# Fitting an antibody Fv to cytidine deaminase

This site on a bacterial cytidine deaminase is made mostly of loops, with aromatic rings lying among acidic side chains and backbone polar groups. The chemical problem was to cover its greasy surfaces without stranding polar atoms away from water. All structures were computed, and every binding outcome is a prediction from the modelled interface, not a measurement.

Target sequence: MLLDAARTAATHAYAPYSRFEVGAALSTPTGEVFTGCNVENASFGETICAERVAVTTMVAAGHRSIDAIAVVGSTDPCWPCGACRQVLAEFGCRRVIVDGPEGPMEMEFTDLLPHAFGGPA

Starting Fv: VH: EVQLVESGPALVKPTQTLTLTCSFSGFSLSTDVIVLSWIRQPPGKALEWLALISSVGELEYITYSSSLKTRLTISKDTSKSQVVLTMTNMDPVDTATYYCARVRFLSRGGSAYPLLWGRGTLVTVSS VL: QPVLTQPPSASGTPGQRVTISCSGSSSNIGSNDVSWYQQVPGTAPKLLIYGNSKRPSGVPDRFSGSKSATSASLAISGLQSEDEADYYCAAWDSSDPDSTVFGGGTKLTVL

Numbering is sequential along each chain. Antibody residues are marked heavy or light, and all others belong to the target. Each candidate was made from, and compared with, the best design so far, called the template.

At the start, heavy V33 and V56 lay against target Y17, and heavy Y61 against A42 and S43. Heavy V35, S54, F105 and A112 surrounded target F44, along with light W92. Heavy R108 reached target E51.

## Heavy S54->D and S55->Y

Together, heavy S54->D and S55->Y appeared to disfavor binding strongly in the prediction, and were dropped. In CDR-H2, heavy S54 had hydrogen-bonded to the target's A42 backbone and touched F44, while heavy S55 grazed Y17. The candidate had no reliable pose, so crowding or an unwelcome charge remained conjecture.

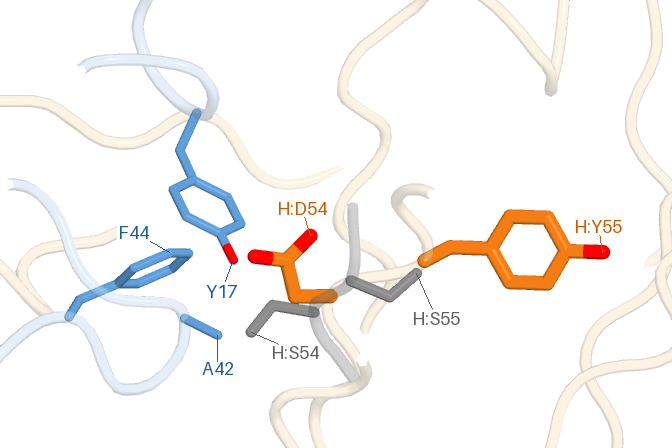
Heavy S54->D and S55->Y are overlaid on the earlier pose near target Y17, A42 and F44, with old side chains gray, new ones orange and target residues blue. In every panel, a dashed line is a polar contact in that particular model; the text follows the consensus of the predictions, so the two can differ.

## Heavy G109->D and G110->F, light S53->N

With heavy G109->D, heavy G110->F and light S53->N, predicted affinity improved, and this became the template. In CDR-H3, heavy F110 rested on target T47, where glycine had made no lasting contact. Heavy D109 lost glycine's faint touch on C81, and light 53 stayed clear of the target. The added nonpolar surface plausibly helped, though no substitution was tested alone.

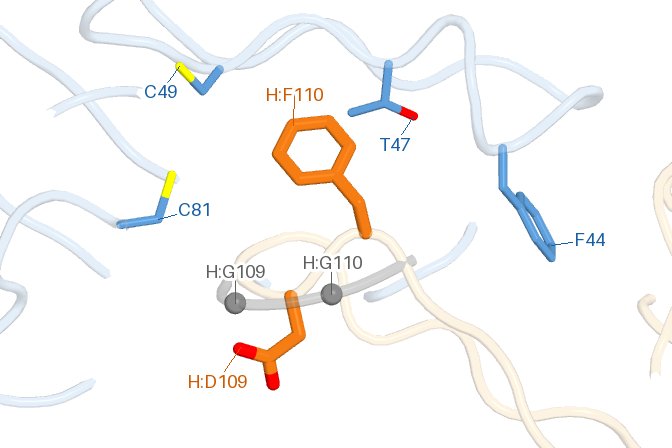
Heavy G110->F and G109->D are shown with target F44, T47, C49 and C81.

## Heavy S107->L and R108->M

The heavy S107->L and R108->M candidate was estimated to bind far more weakly, and was discarded. Heavy S107 had hydrogen-bonded to target E40. Heavy R108 had lain along F20, V22 and C78, forming a salt bridge with E51 and a hydrogen bond to the W79 backbone. No dependable pose emerged, but neither new side chain could offer those polar interactions.

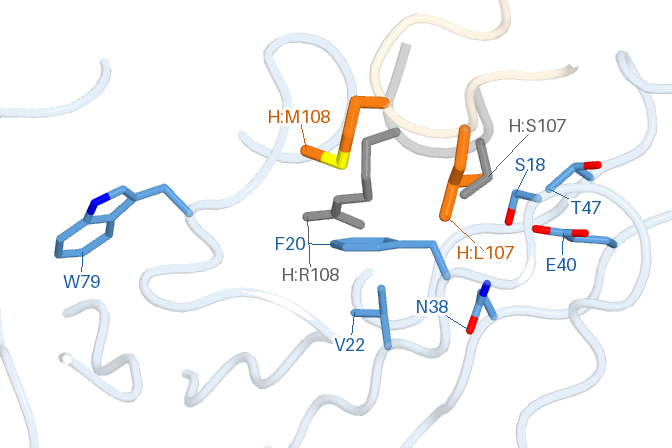
Heavy R108->M and S107->L are shown with target F20, V22, E40 and W79.

## Heavy V33->I and S55->N

Heavy V33->I with S55->N was predicted to lose a great deal of affinity, so the template stood. Heavy V33, in CDR-H1, had sat against target P16 and Y17, with heavy S55 brushing Y17. Both replacements were larger, perhaps too large for this corner, but the candidate had no trustworthy pose to show it.

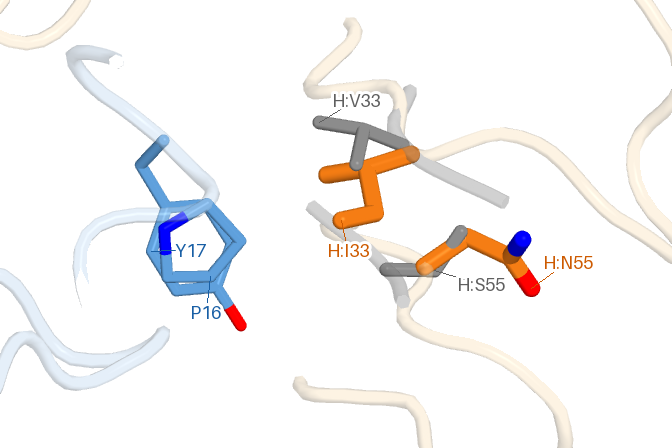
Heavy V33->I and S55->N are shown beside target P16 and Y17.

## Light N32->Y and D33->S

Introducing light N32->Y and D33->S raised predicted binding, and both were carried forward. Neither CDR-L1 position had held a steady contact, and now the tyrosine merely grazed target G45. Heavy V35 gained Y17, while heavy S54 lost its A42 bond and F44 packing, and heavy F110 left T47. These exchanges did not clearly explain the gain.

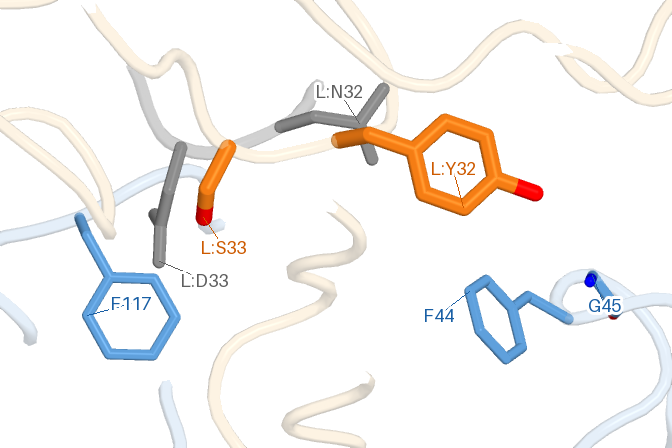
Light N32->Y and D33->S are shown with target F44, G45 and F117.

## Heavy R108->H

Heavy R108->H marked a decline in predicted affinity and was not kept. Histidine preserved the packing on target F20 and V22 and the W79 backbone bond, and added C78 and P80. Heavy S107 also gained a bond to N38. The E51 salt bridge, however, was gone. Histidine is shorter and mostly neutral, and the extra contacts apparently could not replace arginine's reach and charge.

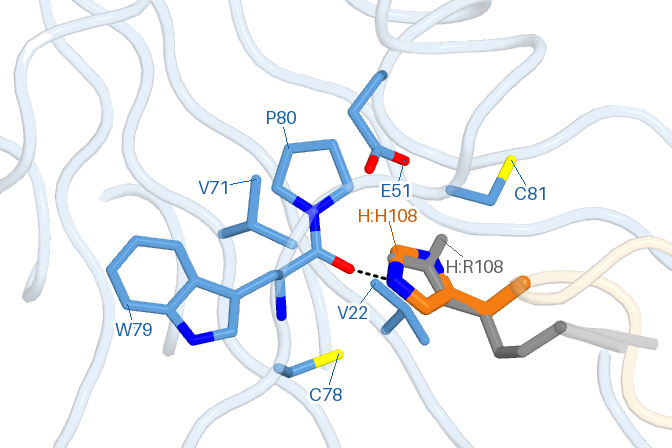
Heavy R108->H is shown among target V22, E51, C78, W79 and P80.

## Heavy L29->I, F105->G and F110->I

As a group, heavy L29->I, F105->G and F110->I appeared to weaken modelled binding severely, and were dropped. Heavy F105 had covered target Y17 and F44, whereas glycine offered only a backbone hydrogen bond to Y17. Heavy 110 traded C81 and A83 for F20, and heavy 29 remained out of contact. The pose shifted, breaking the bonds from heavy S107 to E40 and light D98 to S43. Losing two aromatic rings probably outweighed the bonds gained elsewhere.

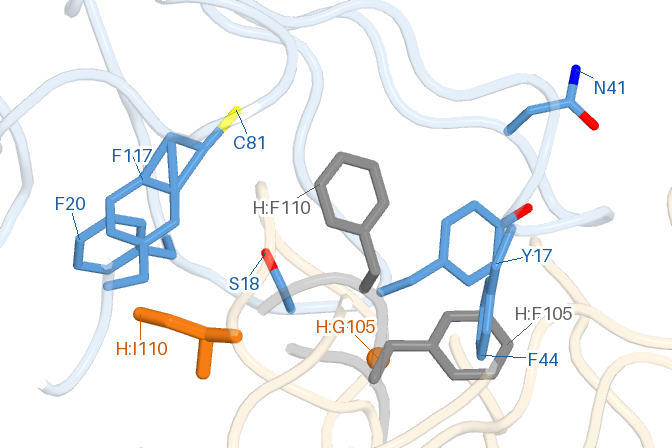
Heavy F105->G and F110->I are shown with target Y17, F20, F44 and C81.

## Heavy S54->T and R108->G, light Y32->N

With heavy S54->T, heavy R108->G and light Y32->N, computed affinity fell sharply, leaving the template in place. Threonine sat more fully on target Y17, A42 and F44 than serine had, while light N32 lost the touch on G45. Heavy G108 only skimmed F20 and C81. Losing arginine's salt bridge, hydrogen bond and packing at once was the likeliest cause.

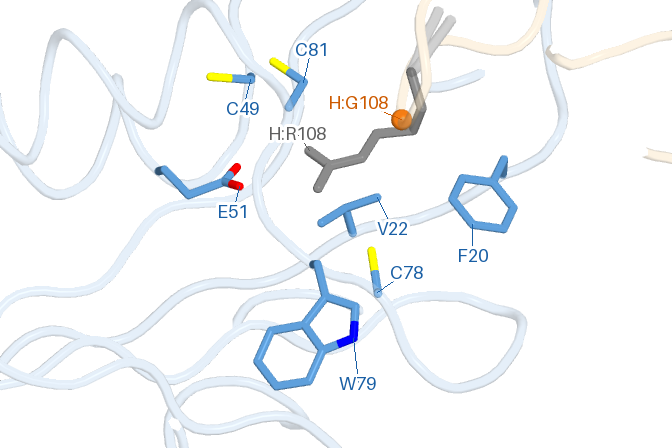
Heavy R108->G is shown with target F20, V22, E51, W79 and C81.

## Light Y32->G and G51->L

The light Y32->G and G51->L candidate's affinity was estimated to be lower, and it was set aside. Glycine gave up the slight contact with target G45, and light 51, in CDR-L2, made no steady contact before or after. Heavy S54 regained A42 and F44, but heavy V56 lost P16 and Y17, and heavy V35 lost Y17. The cost may therefore have been indirect.

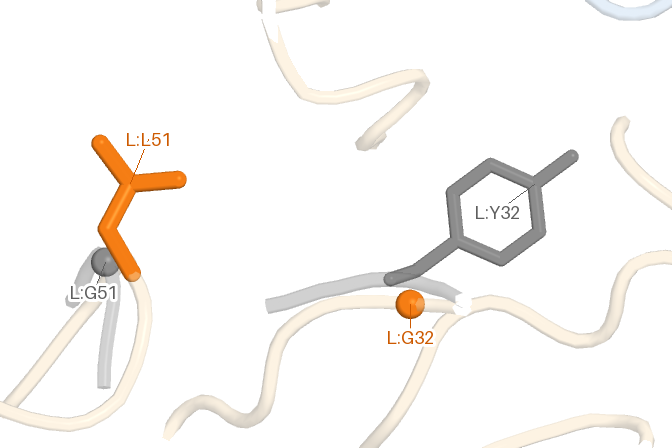
Light Y32->G and G51->L are shown with the old binder laid onto the new pose and no target residue close enough to draw.

## Heavy D109->Y, light D98->S

Heavy D109->Y with light D98->S was expected to lose affinity, and neither was retained. Tyrosine reached target F20, where aspartate had no steady partner. In CDR-L3, however, light D98 had packed against and hydrogen-bonded to S43, and serine did neither. That loss may have outweighed the new packing, though the two effects were not separated.

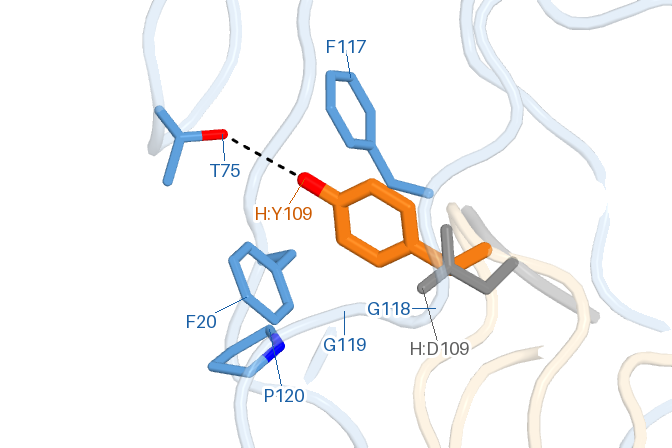
Heavy D109->Y is shown with target F20, T75 and F117.

## Heavy D109->G, light Y32->N and W92->S

Introducing heavy D109->G with light Y32->N and W92->S left predicted binding about the same, and the template stayed. Light 92 lost target F44, light 32 lost G45, and heavy G109 grazed C81. The pose shifted, with heavy S54 recovering A42 and F44 and heavy F105 gaining S18, while other contacts lapsed. The tryptophan thus seemed dispensable here, perhaps because the heavy chain compensated.

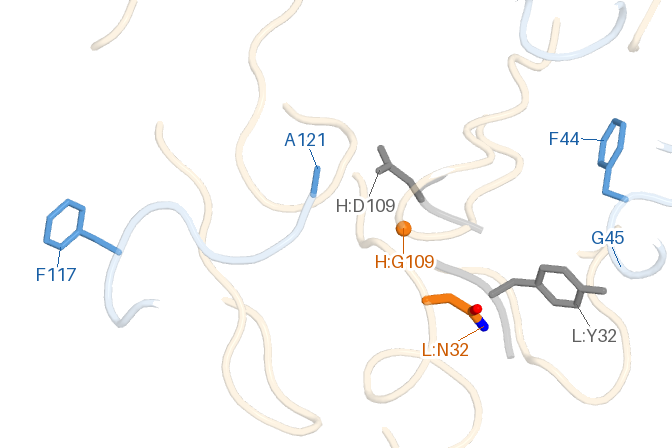
Heavy D109->G and light Y32->N are shown with target F44, G45 and F117.

## Heavy Y61->W, R108->M and D109->L

Heavy Y61->W, R108->M and D109->L brought a steep decline in predicted affinity and were discarded. Tryptophan kept tyrosine's contacts with target A42 and S43, and heavy 109 still had no steady partner. In a shifted pose, methionine retained only F20, losing V22, E51 and W79. This again suggested that a long nonpolar chain could not stand in for arginine.

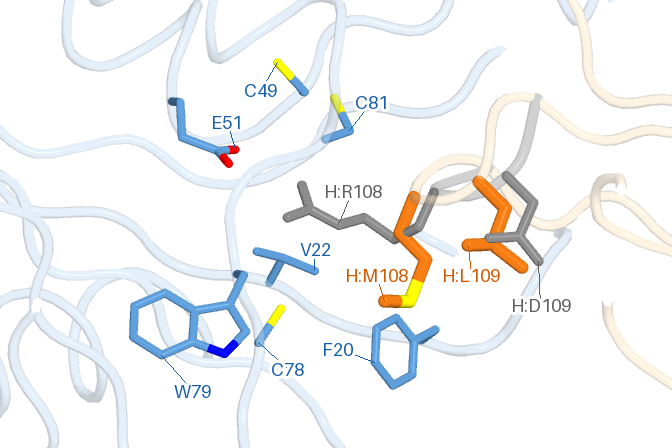
Heavy R108->M and D109->L are shown with target F20, V22, E51 and W79.

## Heavy A112->I

Taken on its own, heavy A112->I appeared to favor binding in the model, and it entered the template. This CDR-H3 position lay against target F44 both before and after, and the larger branched side chain probably covered the ring more fully. Heavy F105 gained S18, while heavy V35 lost Y17 and heavy S107 lost its E40 bond, which was evidently expendable.

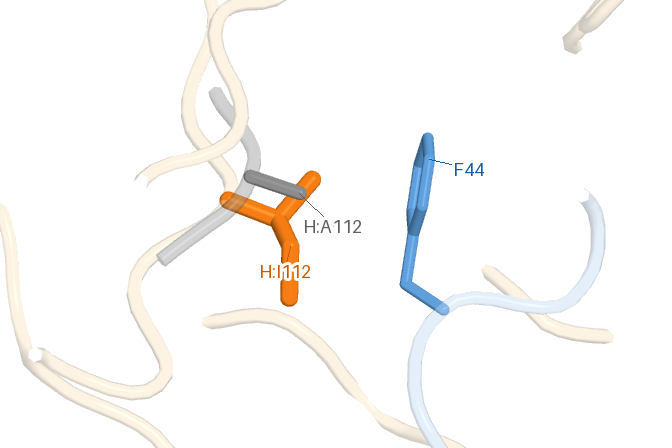
Heavy A112->I is shown against target F44.

## Heavy V33->P and R108->H, light P97->V

With heavy V33->P, heavy R108->H and light P97->V, predicted affinity diminished, and the template was kept. Heavy 33 exchanged target P16 and Y17 for R19, while light 97 stayed out of contact. Histidine held the W79 bond but lost E51 and V22, and heavy F110 left C81 and A83. Restoring the bond from heavy S107 to E40 apparently did not make up for this.

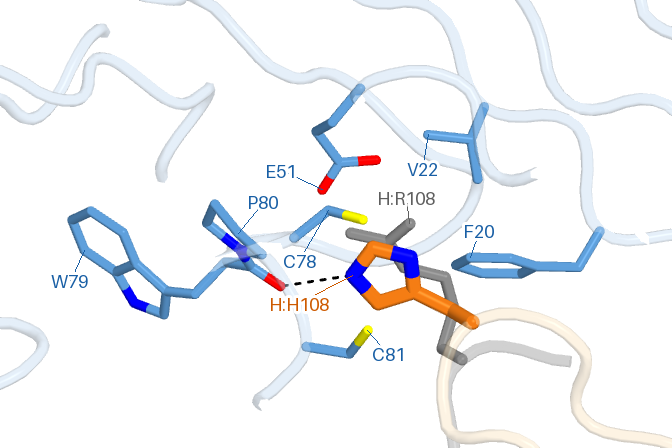
Heavy R108->H is shown with target F20, E51, C78, W79 and P80.

## Heavy V35->L, L59->I and R108->H

The heavy V35->L, L59->I and R108->H candidate was estimated to bind less well, and was not adopted. Heavy L35 added target Y17 to its F44 contact, and heavy I59 brushed Y14 and A42 as well as Y17. Heavy S107 bonded to N38 and E40. Histidine kept W79 but lost F20 and E51, and the missing salt bridge was again the likely cost.

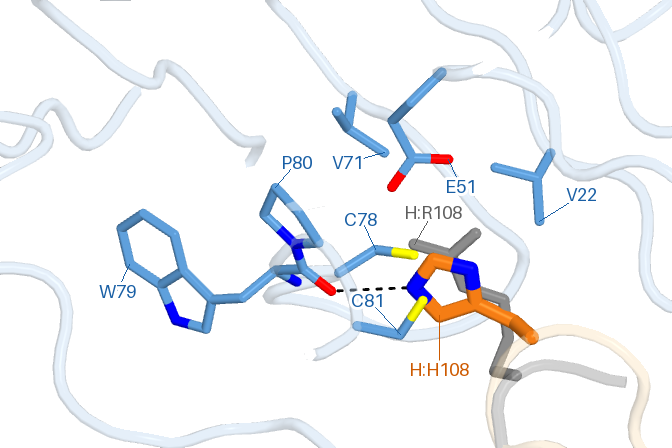
Heavy R108->H is shown with target V22, E51, C78 and W79.

## The final design and what the target wants

The best design was the heavy A112->I candidate, which also carried heavy G109->D and G110->F and light N32->Y, D33->S and S53->N. It was predicted to bind far better than the start, with moderate confidence in its interface.

Final Fv: VH: EVQLVESGPALVKPTQTLTLTCSFSGFSLSTDVIVLSWIRQPPGKALEWLALISSVGELEYITYSSSLKTRLTISKDTSKSQVVLTMTNMDPVDTATYYCARVRFLSRDFSIYPLLWGRGTLVTVSS VL: QPVLTQPPSASGTPGQRVTISCSGSSSNIGSYSVSWYQQVPGTAPKLLIYGNNKRPSGVPDRFSGSKSATSASLAISGLQSEDEADYYCAAWDSSDPDSTVFGGGTKLTVL

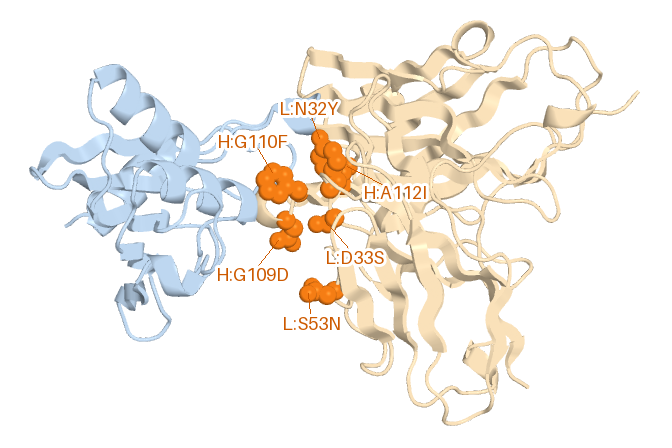
The final complex is shown with the target pale blue, the binder pale orange and the side chains that differ from the start as orange spheres.

Above all, the predictions favored arginine at heavy 108, pairing with target E51 and bonding to the W79 backbone. Every candidate with histidine, methionine or glycine there fared worse, though only histidine was tested alone.

They also favored hydrophobic cover on target F44, most clearly isoleucine over alanine at heavy 112. Phenylalanines at heavy 105, spanning Y17 and F44, and heavy 110, on C81 and A83, suited the site, as did the valines at heavy 33 and 56 against P16 and Y17. At target S43, the best model kept heavy Y61 for packing and light D98 for a hydrogen bond. Support for these residues came from contacts or combined substitutions, so it was less direct. Light W92 seemed more negotiable.

The changes to avoid were removing the charge at heavy 108, stripping the CDR-H3 aromatics and, more tentatively, enlarging heavy 33, 54 or 55. Extra contacts elsewhere never rescued predicted binding once the E51 salt bridge was lost.